# Editing a nanobody against Sinobaca thioredoxin

The target, thioredoxin from Sinobaca: MEQINKEQLKQLKETSSGAVFYASPFCRTCQIAERVIEPMRKLYDVPFYKVNINEIPQEAVTEKIQSVPCLIVFKDGEPVKKMYTFDNPPYVLEQLHGELQSTLK

The starting nanobody, numbered sequentially like the target: DVQLVESGGGLVQPGGSLRLSCAASESIISPSIMAWYRQGPGEQRELVAVITPGGIAFYADSVKGRFTISRDNAKNMVYLLMSNLRPEDTAVYYCNRLTEKPWGQGTQVTVSS

This is the structural model for those sequences.
Amino acid sequence: MEQINKEQLKQLKETSSGAVFYASPFCRTCQIAERVIEPMRKLYDVPFYKVNINEIPQEAVTEKIQSVPCLIVFKDGEPVKKMYTFDNPPYVLEQLHGELQSTLK
Amino acid sequence: DVQLVESGGGLVQPGGSLRLSCAASESIISPSIMAWYRQGPGEQRELVAVITPGGIAFYADSVKGRFTISRDNAKNMVYLLMSNLRPEDTAVYYCNRLTEKPWGQGTQVTVSS
């Protein structure tokens, strides 16, 4: 996943659709979650980005992010899905498909 | 469910300092974005400080430069060091994960001559 900065995240959230994976360095559960999401993102014709929450702490306040890892799906700049649990890959895929099915490649 | 218990409040003179503590009943602090909130008399609860899992802080403008949030993940603790206290800092202070509910009992800070 491409890691993006504050300005790139702001541009995404203005009018774009995609998914943002919020993580922290040295976070084991974040590393496991990223490995689950990485093959799934390739199914959809929208970008999946990674944000280091420590670089953009205000984002946690704005999106009410309780913990990492966290994945938020944005449609037309609006958050439509927020996920914290990635230890069940079929469930994760089901949730992503529910929001992103229309973007299948 | 996890219980979060605030402590360290008290009566202090303007310009004084206090350190608030937040203890978790379980090891949940490490992956969490932790926050301090406060609620003054007749006021709505407001966000005071946030700390990320990596220890990066964000502060409300009203406390920036005077308050320091910190965390000790090994002890399941979050702290708020309050310096140069003012009467308008008088409030009940609450610690929580960055969320709207539920709230603990809080700890009272009173800044008065």
């Amino acid at each position: 996943m491409e890691q993006i900065n504050k300005e790139q995240l702001k541009q995404l959230k203005e009018t774009s659709s995609g998914a943002v994976f919020y993580a922290s360095p040295f976070c084991r559960t974040c590393q496991i979650a990223e490995r689950v999401i990485e093959p799934m993102r390739k199914l959809y014709d929208v970008p999946f980005y990674k944000v280091n929450i420590n670089e953009i702490p205000q984002e946690a306040v704005t999106e009410k992010i309780q913990s990492v890892p966290c994945l938020i799906v944005f449609k037309d700049g609006e958050p439509v899905k927020k996920m914290y649990t990635f230890d069940n890959p079929p469930y994760v895929l089901e949730q992503l498909h529910g929001e992103l099915q229309s973007t299948l490649k | 469910d996890v219980q979060l218990v605030e402590s360290g409040g008290g009566l202090v003179q303007p310009g004084g300092s206090l350190r608030l503590s937040c203890a978790a009943s379980e090891s949940i602090i490490s992956p969490s974005i932790m926050a301090w909130y406060r609620q003054g008399p007749g006021e709505q609860r407001e966000l005071v400080a946030v700390i990320t899992p990596g220890g990066i802080a964000f502060y409300a403008d009203s406390v920036k430069g005077r308050f320091t949030i910190s965390r000790d993940n090994a002890k399941n603790m979050v702290y708020l060091l309050m310096s140069n206290l003012r009467p308008e800092d008088t409030a009940v202070y609450y610690c929580n994960r960055l969320t709207e509910k539920p709230w603990g009992q809080g700890t009272q800070v009173t800044v008065s001559s």

All structures and outcomes here were predicted by a model, and none has been tested experimentally.

## G54N

In the starting design, the first baseline, the binder's Gly54 in CDR2 hydrogen-bonded through its backbone to the target's Asn54. With asparagine in its place, the variant scored far below the baseline. The model could not place the binder reliably, so the cause is uncertain, but a polar amide may be hard to accommodate here.

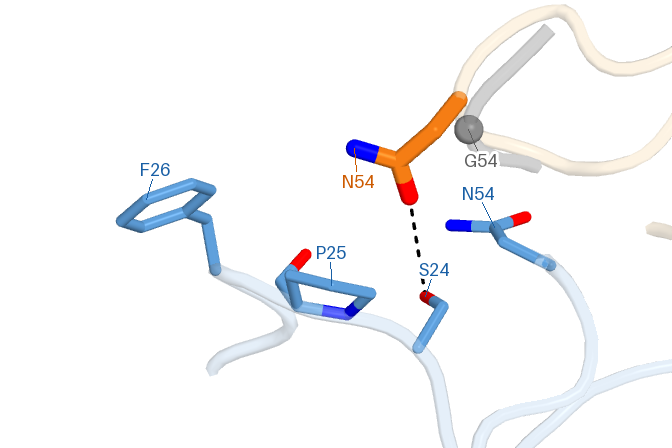
G54N near the target's Pro25 and Asn54, with the old side chain in gray, the new one in orange and target residues in blue. In every panel, a dashed line is a polar contact in that particular model; only those that persist from model to model count as bonds in the text.

## G54N and F58W

This variant paired G54N with tryptophan at the binder's Phe58, a CDR2 residue that had rested against the target's Pro57, Gln58 and Val61. Predicted affinity decreased. Again no trustworthy pose emerged, and although the drop was smaller than with G54N alone, there were no contacts to explain the difference.

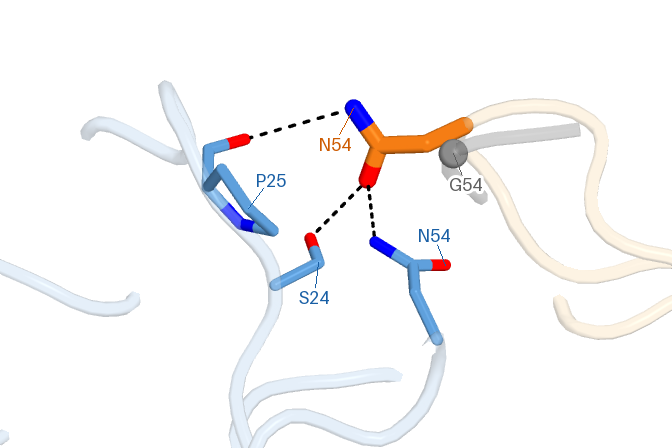
G54N beside the target's Ser24, Pro25 and Asn54.

## T52Y

The binder's Thr52, also in CDR2, hydrogen-bonded to the target's Asn54 and lay against both that residue and Pro57. Changing it to tyrosine made the nanobody much less likely to bind, by the model. The pose became uncertain. Tyrosine keeps a hydroxyl but holds it beyond a large ring, probably too far out to take over threonine's role.

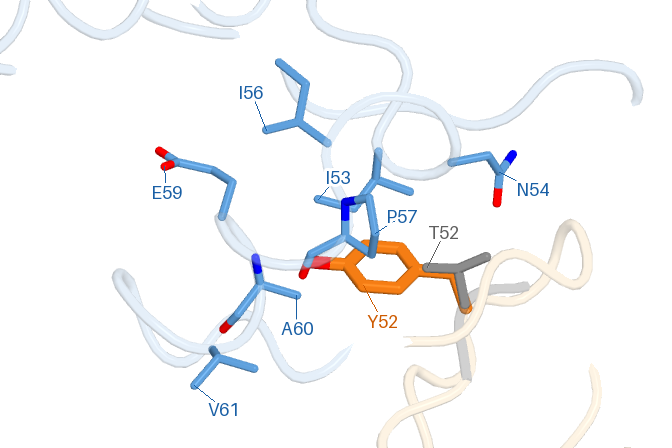
T52Y laid onto the earlier pose, near the target's Ile53, Asn54 and Pro57.

## T52Q

Glutamine was next to replace the binder's Thr52, with its hydrogen bond to the target's Asn54 and its contact with Pro57. Predicted affinity fell steeply, and the model settled on no dependable arrangement. Both replacements could form hydrogen bonds, so this site probably also requires a short side chain.

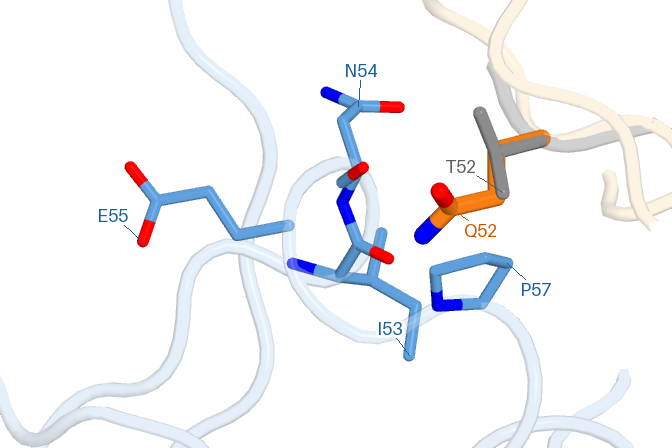
T52Q laid onto the earlier pose, beside the target's Asn54 and Pro57.

## G54L

Leucine replaced the binder's Gly54, whose contact had been the backbone hydrogen bond to the target's Asn54. The variant scored level with the baseline and was not kept. Leucine preserved that bond and leaned on the target's Pro25 and Asn54, while the binder's Pro53 traded contact with the target's Val68 for Ser24. A side chain could therefore fit, perhaps because this nonpolar one suited the proline ring.

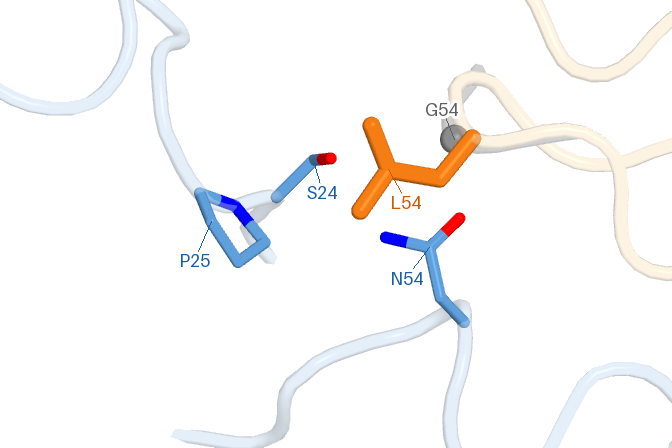
G54L with the target's Ser24, Pro25 and Asn54.

## G54Y

This edit put tyrosine at the binder's Gly54, the backbone partner of the target's Asn54. By the model, binding became far less likely. No reliable pose was found; the rigid, hydroxyl-tipped ring may have been unable to settle where leucine had.

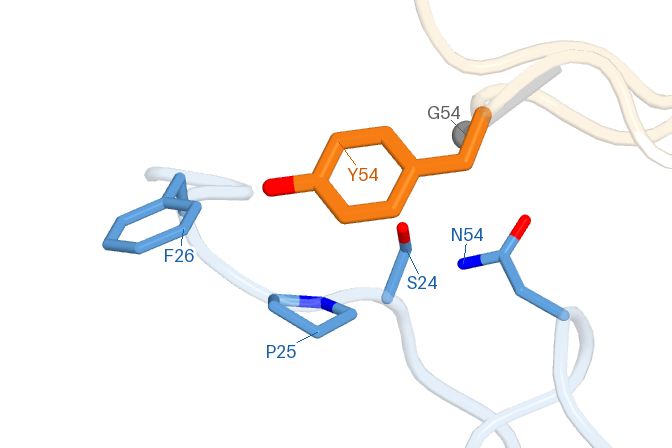
G54Y near the target's Pro25, Phe26 and Asn54.

## I33Q

In CDR1, the binder's Ile33 nestled against the target's Ala60, Ile65, Gln66 and Ser67, and its backbone hydrogen-bonded to that of Gln66. The glutamine variant scored far below the baseline. Its placement was uncertain. Glutamine has the same backbone groups, so the likelier problem was burying a polar amide against alanine and isoleucine.

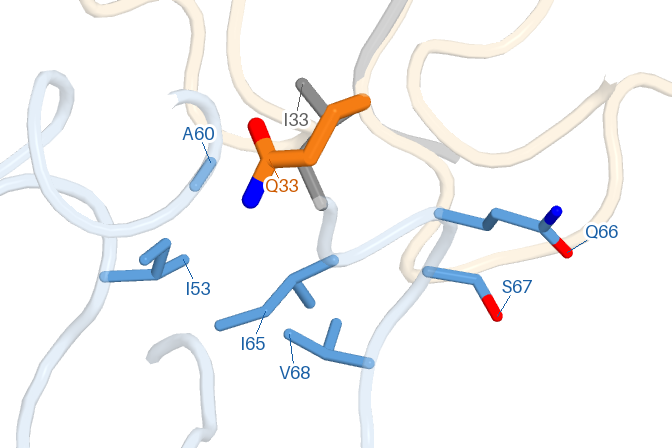
I33Q laid onto the earlier pose, among the target's Ala60, Ile65, Gln66 and Ser67.

## T99S and E100S

Two CDR3 residues became serine together. The binder's Thr99 had touched and hydrogen-bonded to the target's Gln66, and its Glu100 had formed a salt bridge with the target's Lys64. Predicted affinity increased, and this variant became the baseline.

Ser99 lay against Lys64 and bonded to Gln66 through its backbone, while Ser100 also hydrogen-bonded to Gln66. The binder's Pro53 lost contact with the target's Val68. Exposed salt bridges often contribute little, and small polar residues may have fitted better around Gln66, but neither edit can be credited separately.

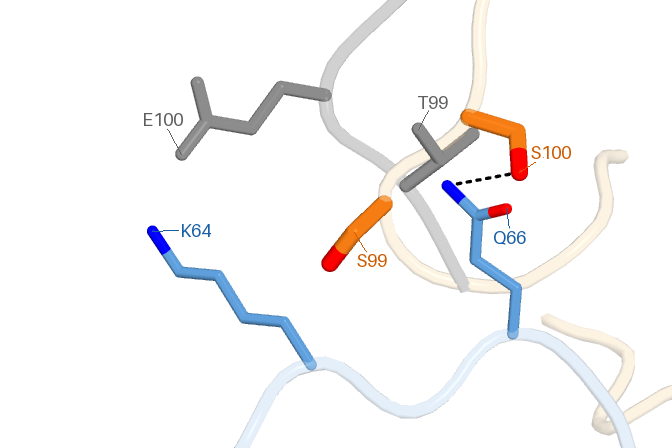
T99S and E100S with the target's Lys64 and Gln66.

## G54Q

On the new baseline, glutamine replaced the binder's Gly54, still bonded through its backbone to the target's Asn54. A large decrease in predicted affinity followed. The nanobody adopted a different pose, with its Gln54 only grazing the target's Leu43 and Lys105. As with asparagine, an amide seemed poorly suited to the original site.

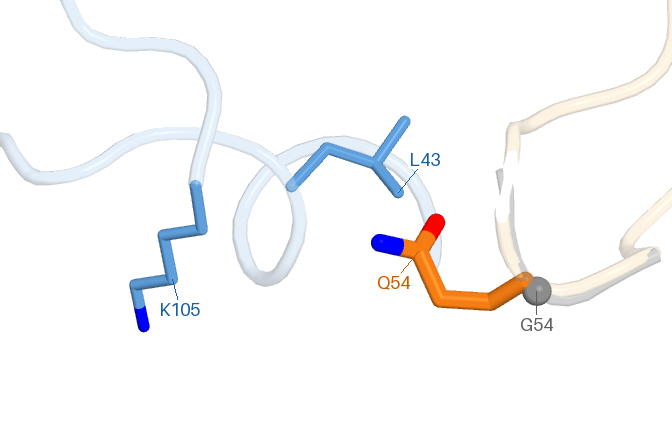
G54Q near the target's Leu43 and Lys105, with the old binder laid onto the new pose.

## R97I

The binder's Arg97, in CDR3, only brushed the target's Gln66 and Ser67. Swapping it for isoleucine left predicted affinity essentially unchanged, so arginine stayed. Ile97 made firmer contact with Gln66, but the binder's Ser100 lost its hydrogen bond to that residue, and the two effects may have cancelled.

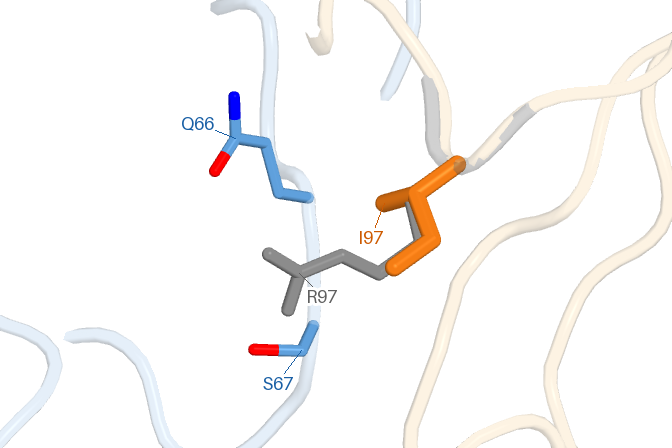
R97I beside the target's Gln66 and Ser67.

## F58N

Here asparagine replaced the binder's Phe58, whose ring lay on the target's Gln58 and Val61. The variant scored above the baseline and was carried forward. Asn58 made only glancing contact with the target's Pro57 and Gln58, so the contacts do not explain the gain. A small polar residue may simply be easier to accommodate at this spot.

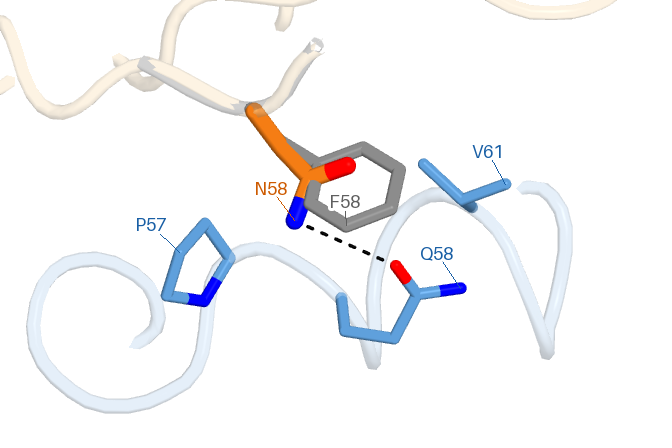
F58N with the target's Pro57, Gln58 and Val61.

## G54N with Asn58, Ser99 and Ser100

G54N was tried on the updated baseline, where the binder's Gly54 retained its backbone bond to the target's Asn54. The model judged the variant much less likely to bind. It again found no convincing pose, suggesting that the accepted edits had not eased the difficulty with asparagine here.

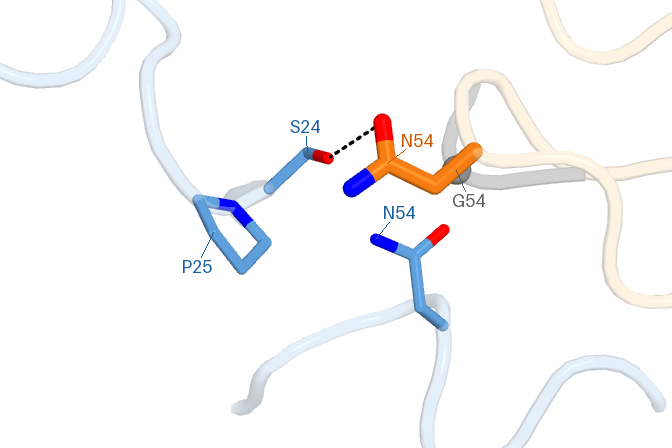
G54N near the target's Ser24, Pro25 and Asn54.

## P31Q

The binder's Pro31, in CDR1, shared a hydrogen bond between backbones with the target's Val68. With glutamine there, the design was about as likely to bind as before, by the model, and the baseline stood. Gln31 kept the bond, touched the target's Cys27 and hydrogen-bonded to Thr29, while the binder's Arg97 closed in on the target's Gln66. The cost of ordering a flexible side chain may have offset these additions.

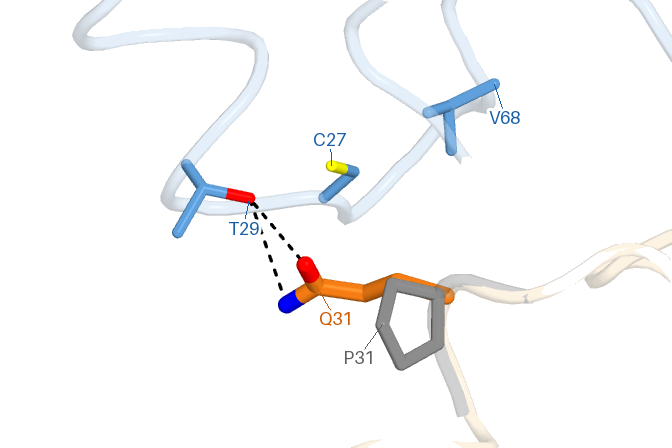
P31Q with the target's Cys27, Thr29 and Val68.

## P31T

Threonine was then tried in place of the binder's Pro31, the backbone partner of the target's Val68. Predicted affinity rose, and the edit joined the baseline. The same backbone bond remained, with no new contact to explain the gain. Threonine favors extended backbone shapes and may have supported the pairing with Val68.

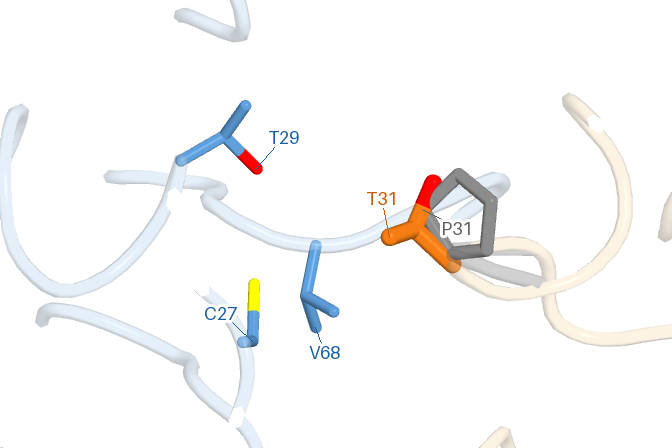
P31T beside the target's Cys27, Thr29 and Val68.

## T31K

Lysine replaced the binder's new Thr31, which was bonded to the backbone of the target's Val68. This variant scored far below the baseline. Lys31 kept the bond and reached the target's Thr29, so no lost contact accounted for the fall. Since long but neutral glutamine had been tolerated, the positive charge was a plausible cause.

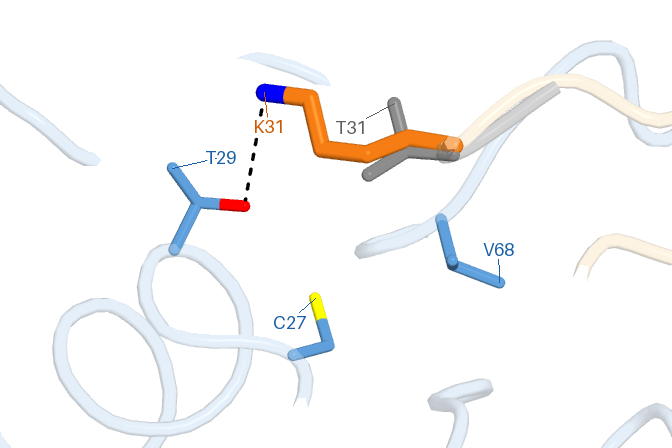
T31K with the target's Cys27, Thr29 and Val68.

## I56G

In CDR2, the binder's Ile56 rested on the target's Asn54 and Pro57. Removing its side chain made binding more likely, by the model, and the glycine variant became the baseline. Gly56 hardly touched those residues, but the binder's Thr52 gained contact with the target's Ile53, and its Asn58 with the target's Gln58. Less bulk or more flexibility may have let the loop seat more closely.

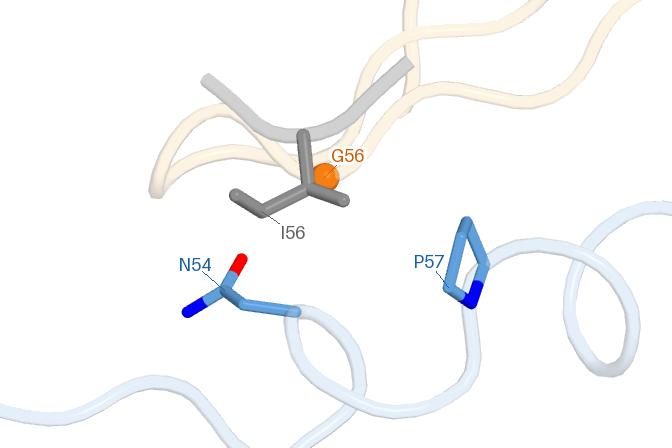
I56G near the target's Asn54 and Pro57.

## N58F and L98T

This variant restored phenylalanine at the binder's Asn58, which lay against the target's Pro57 and Gln58. It also put threonine at Leu98, a CDR3 residue resting on the target's Ala60 and Lys64. Predicted affinity decreased.

Phe58 regained contact with the target's Val61, and Thr98 hydrogen-bonded to the backbone of the target's Ile65 in place of leucine's packing. The binder's Arg97 and Ser100 both lost their contacts with the target's Gln66. The returning ring, the altered CDR3 or both could have been responsible.

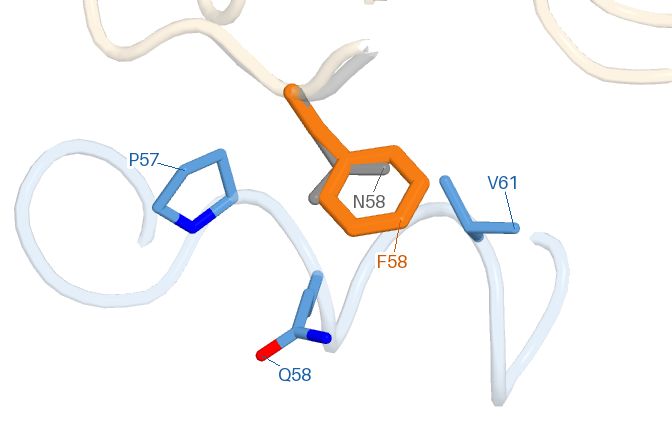
N58F with the target's Pro57, Gln58 and Val61.

## R97K

The binder's Arg97, now lying against the target's Gln66, was changed to lysine. The variant scored on a par with the baseline and was not adopted. Lys97 scarcely reached Gln66, but the binder's Leu98 gained a backbone hydrogen bond to it. Together with R97I, this suggested that position 97 was fairly permissive.

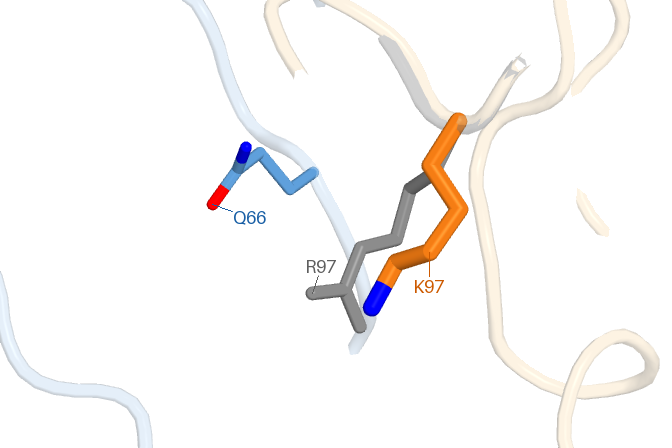
R97K beside the target's Gln66.

## P53A

Alanine replaced the binder's Pro53, a CDR2 residue in only faint contact with the target's Ser24, Ile53, Asn54 and Val68. Predicted affinity dropped sharply. Ala53 made no lasting contact with the target, and the binder's Ile33 lost its packing on the target's Ala60 and Ile65. Proline restricts backbone motion, so it had probably held CDR2 in a shape that positioned the wider interface.

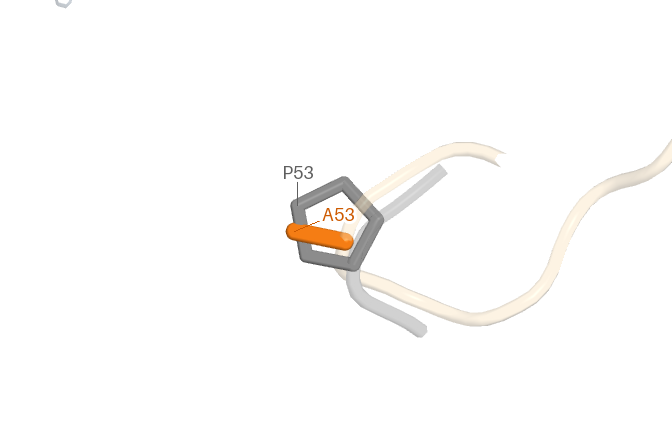
P53A, with the old binder laid onto the new pose and no target residue close enough to draw.

## The resulting design

The best design carried P31T, I56G, F58N, T99S and E100S. It scored far above the starting nanobody, and the model was confident in its interface.

Its sequence: DVQLVESGGGLVQPGGSLRLSCAASESIISTSIMAWYRQGPGEQRELVAVITPGGGANYADSVKGRFTISRDNAKNMVYLLMSNLRPEDTAVYYCNRLSSKPWGQGTQVTVSS

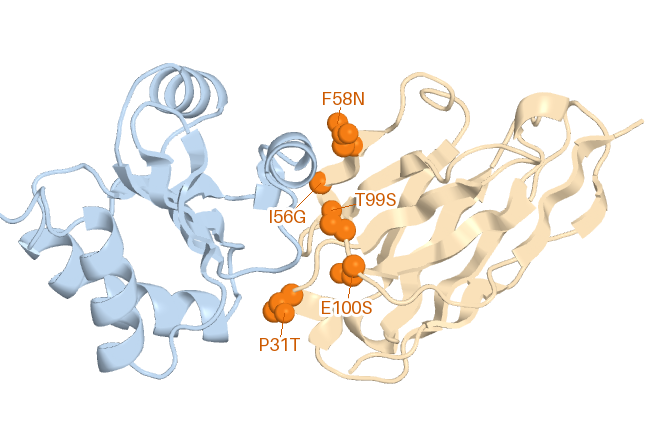
The whole final complex, with the target in pale blue, the binder in pale orange and side chains that differ from the start as orange spheres.

## What this target wants from a binder

The predictions favor a CDR1 that pairs with the target's backbone at Gln66 and Val68. At binder position 33 they favor hydrophobic isoleucine, set against the target's Ala60 and Ile65. At position 31 they favor compact, neutral threonine, which in the final design also lay against Val68. The framework's Leu47 and CDR2's Val50 covered the target's Val61, though neither was varied.

In CDR2, the model prefers short Thr52 and the backbone of Gly54 as hydrogen-bond partners for the target's Asn54, with rigid Pro53 between them. Leucine was tolerated at binder position 54 but added nothing. Near the target's Pro57 and Gln58, smaller residues did better: glycine at binder position 56 and asparagine at 58.

In CDR3, the predictions favor the pair of serines at 99 and 100, bonded to the target's Gln66, and do not require a salt bridge to Lys64. The binder's Leu98 supplied nonpolar contact with the target's Ala60 and Lys64, although it was never changed alone, and position 97 accepted isoleucine or lysine.

The predictions argue against lysine at binder position 31, glutamine at 33, long or bulky residues at 52, alanine at 53, and asparagine, glutamine or tyrosine at 54. Throughout, a residue's own contacts were an incomplete guide, so each edit is best judged together with what it does to its neighbors.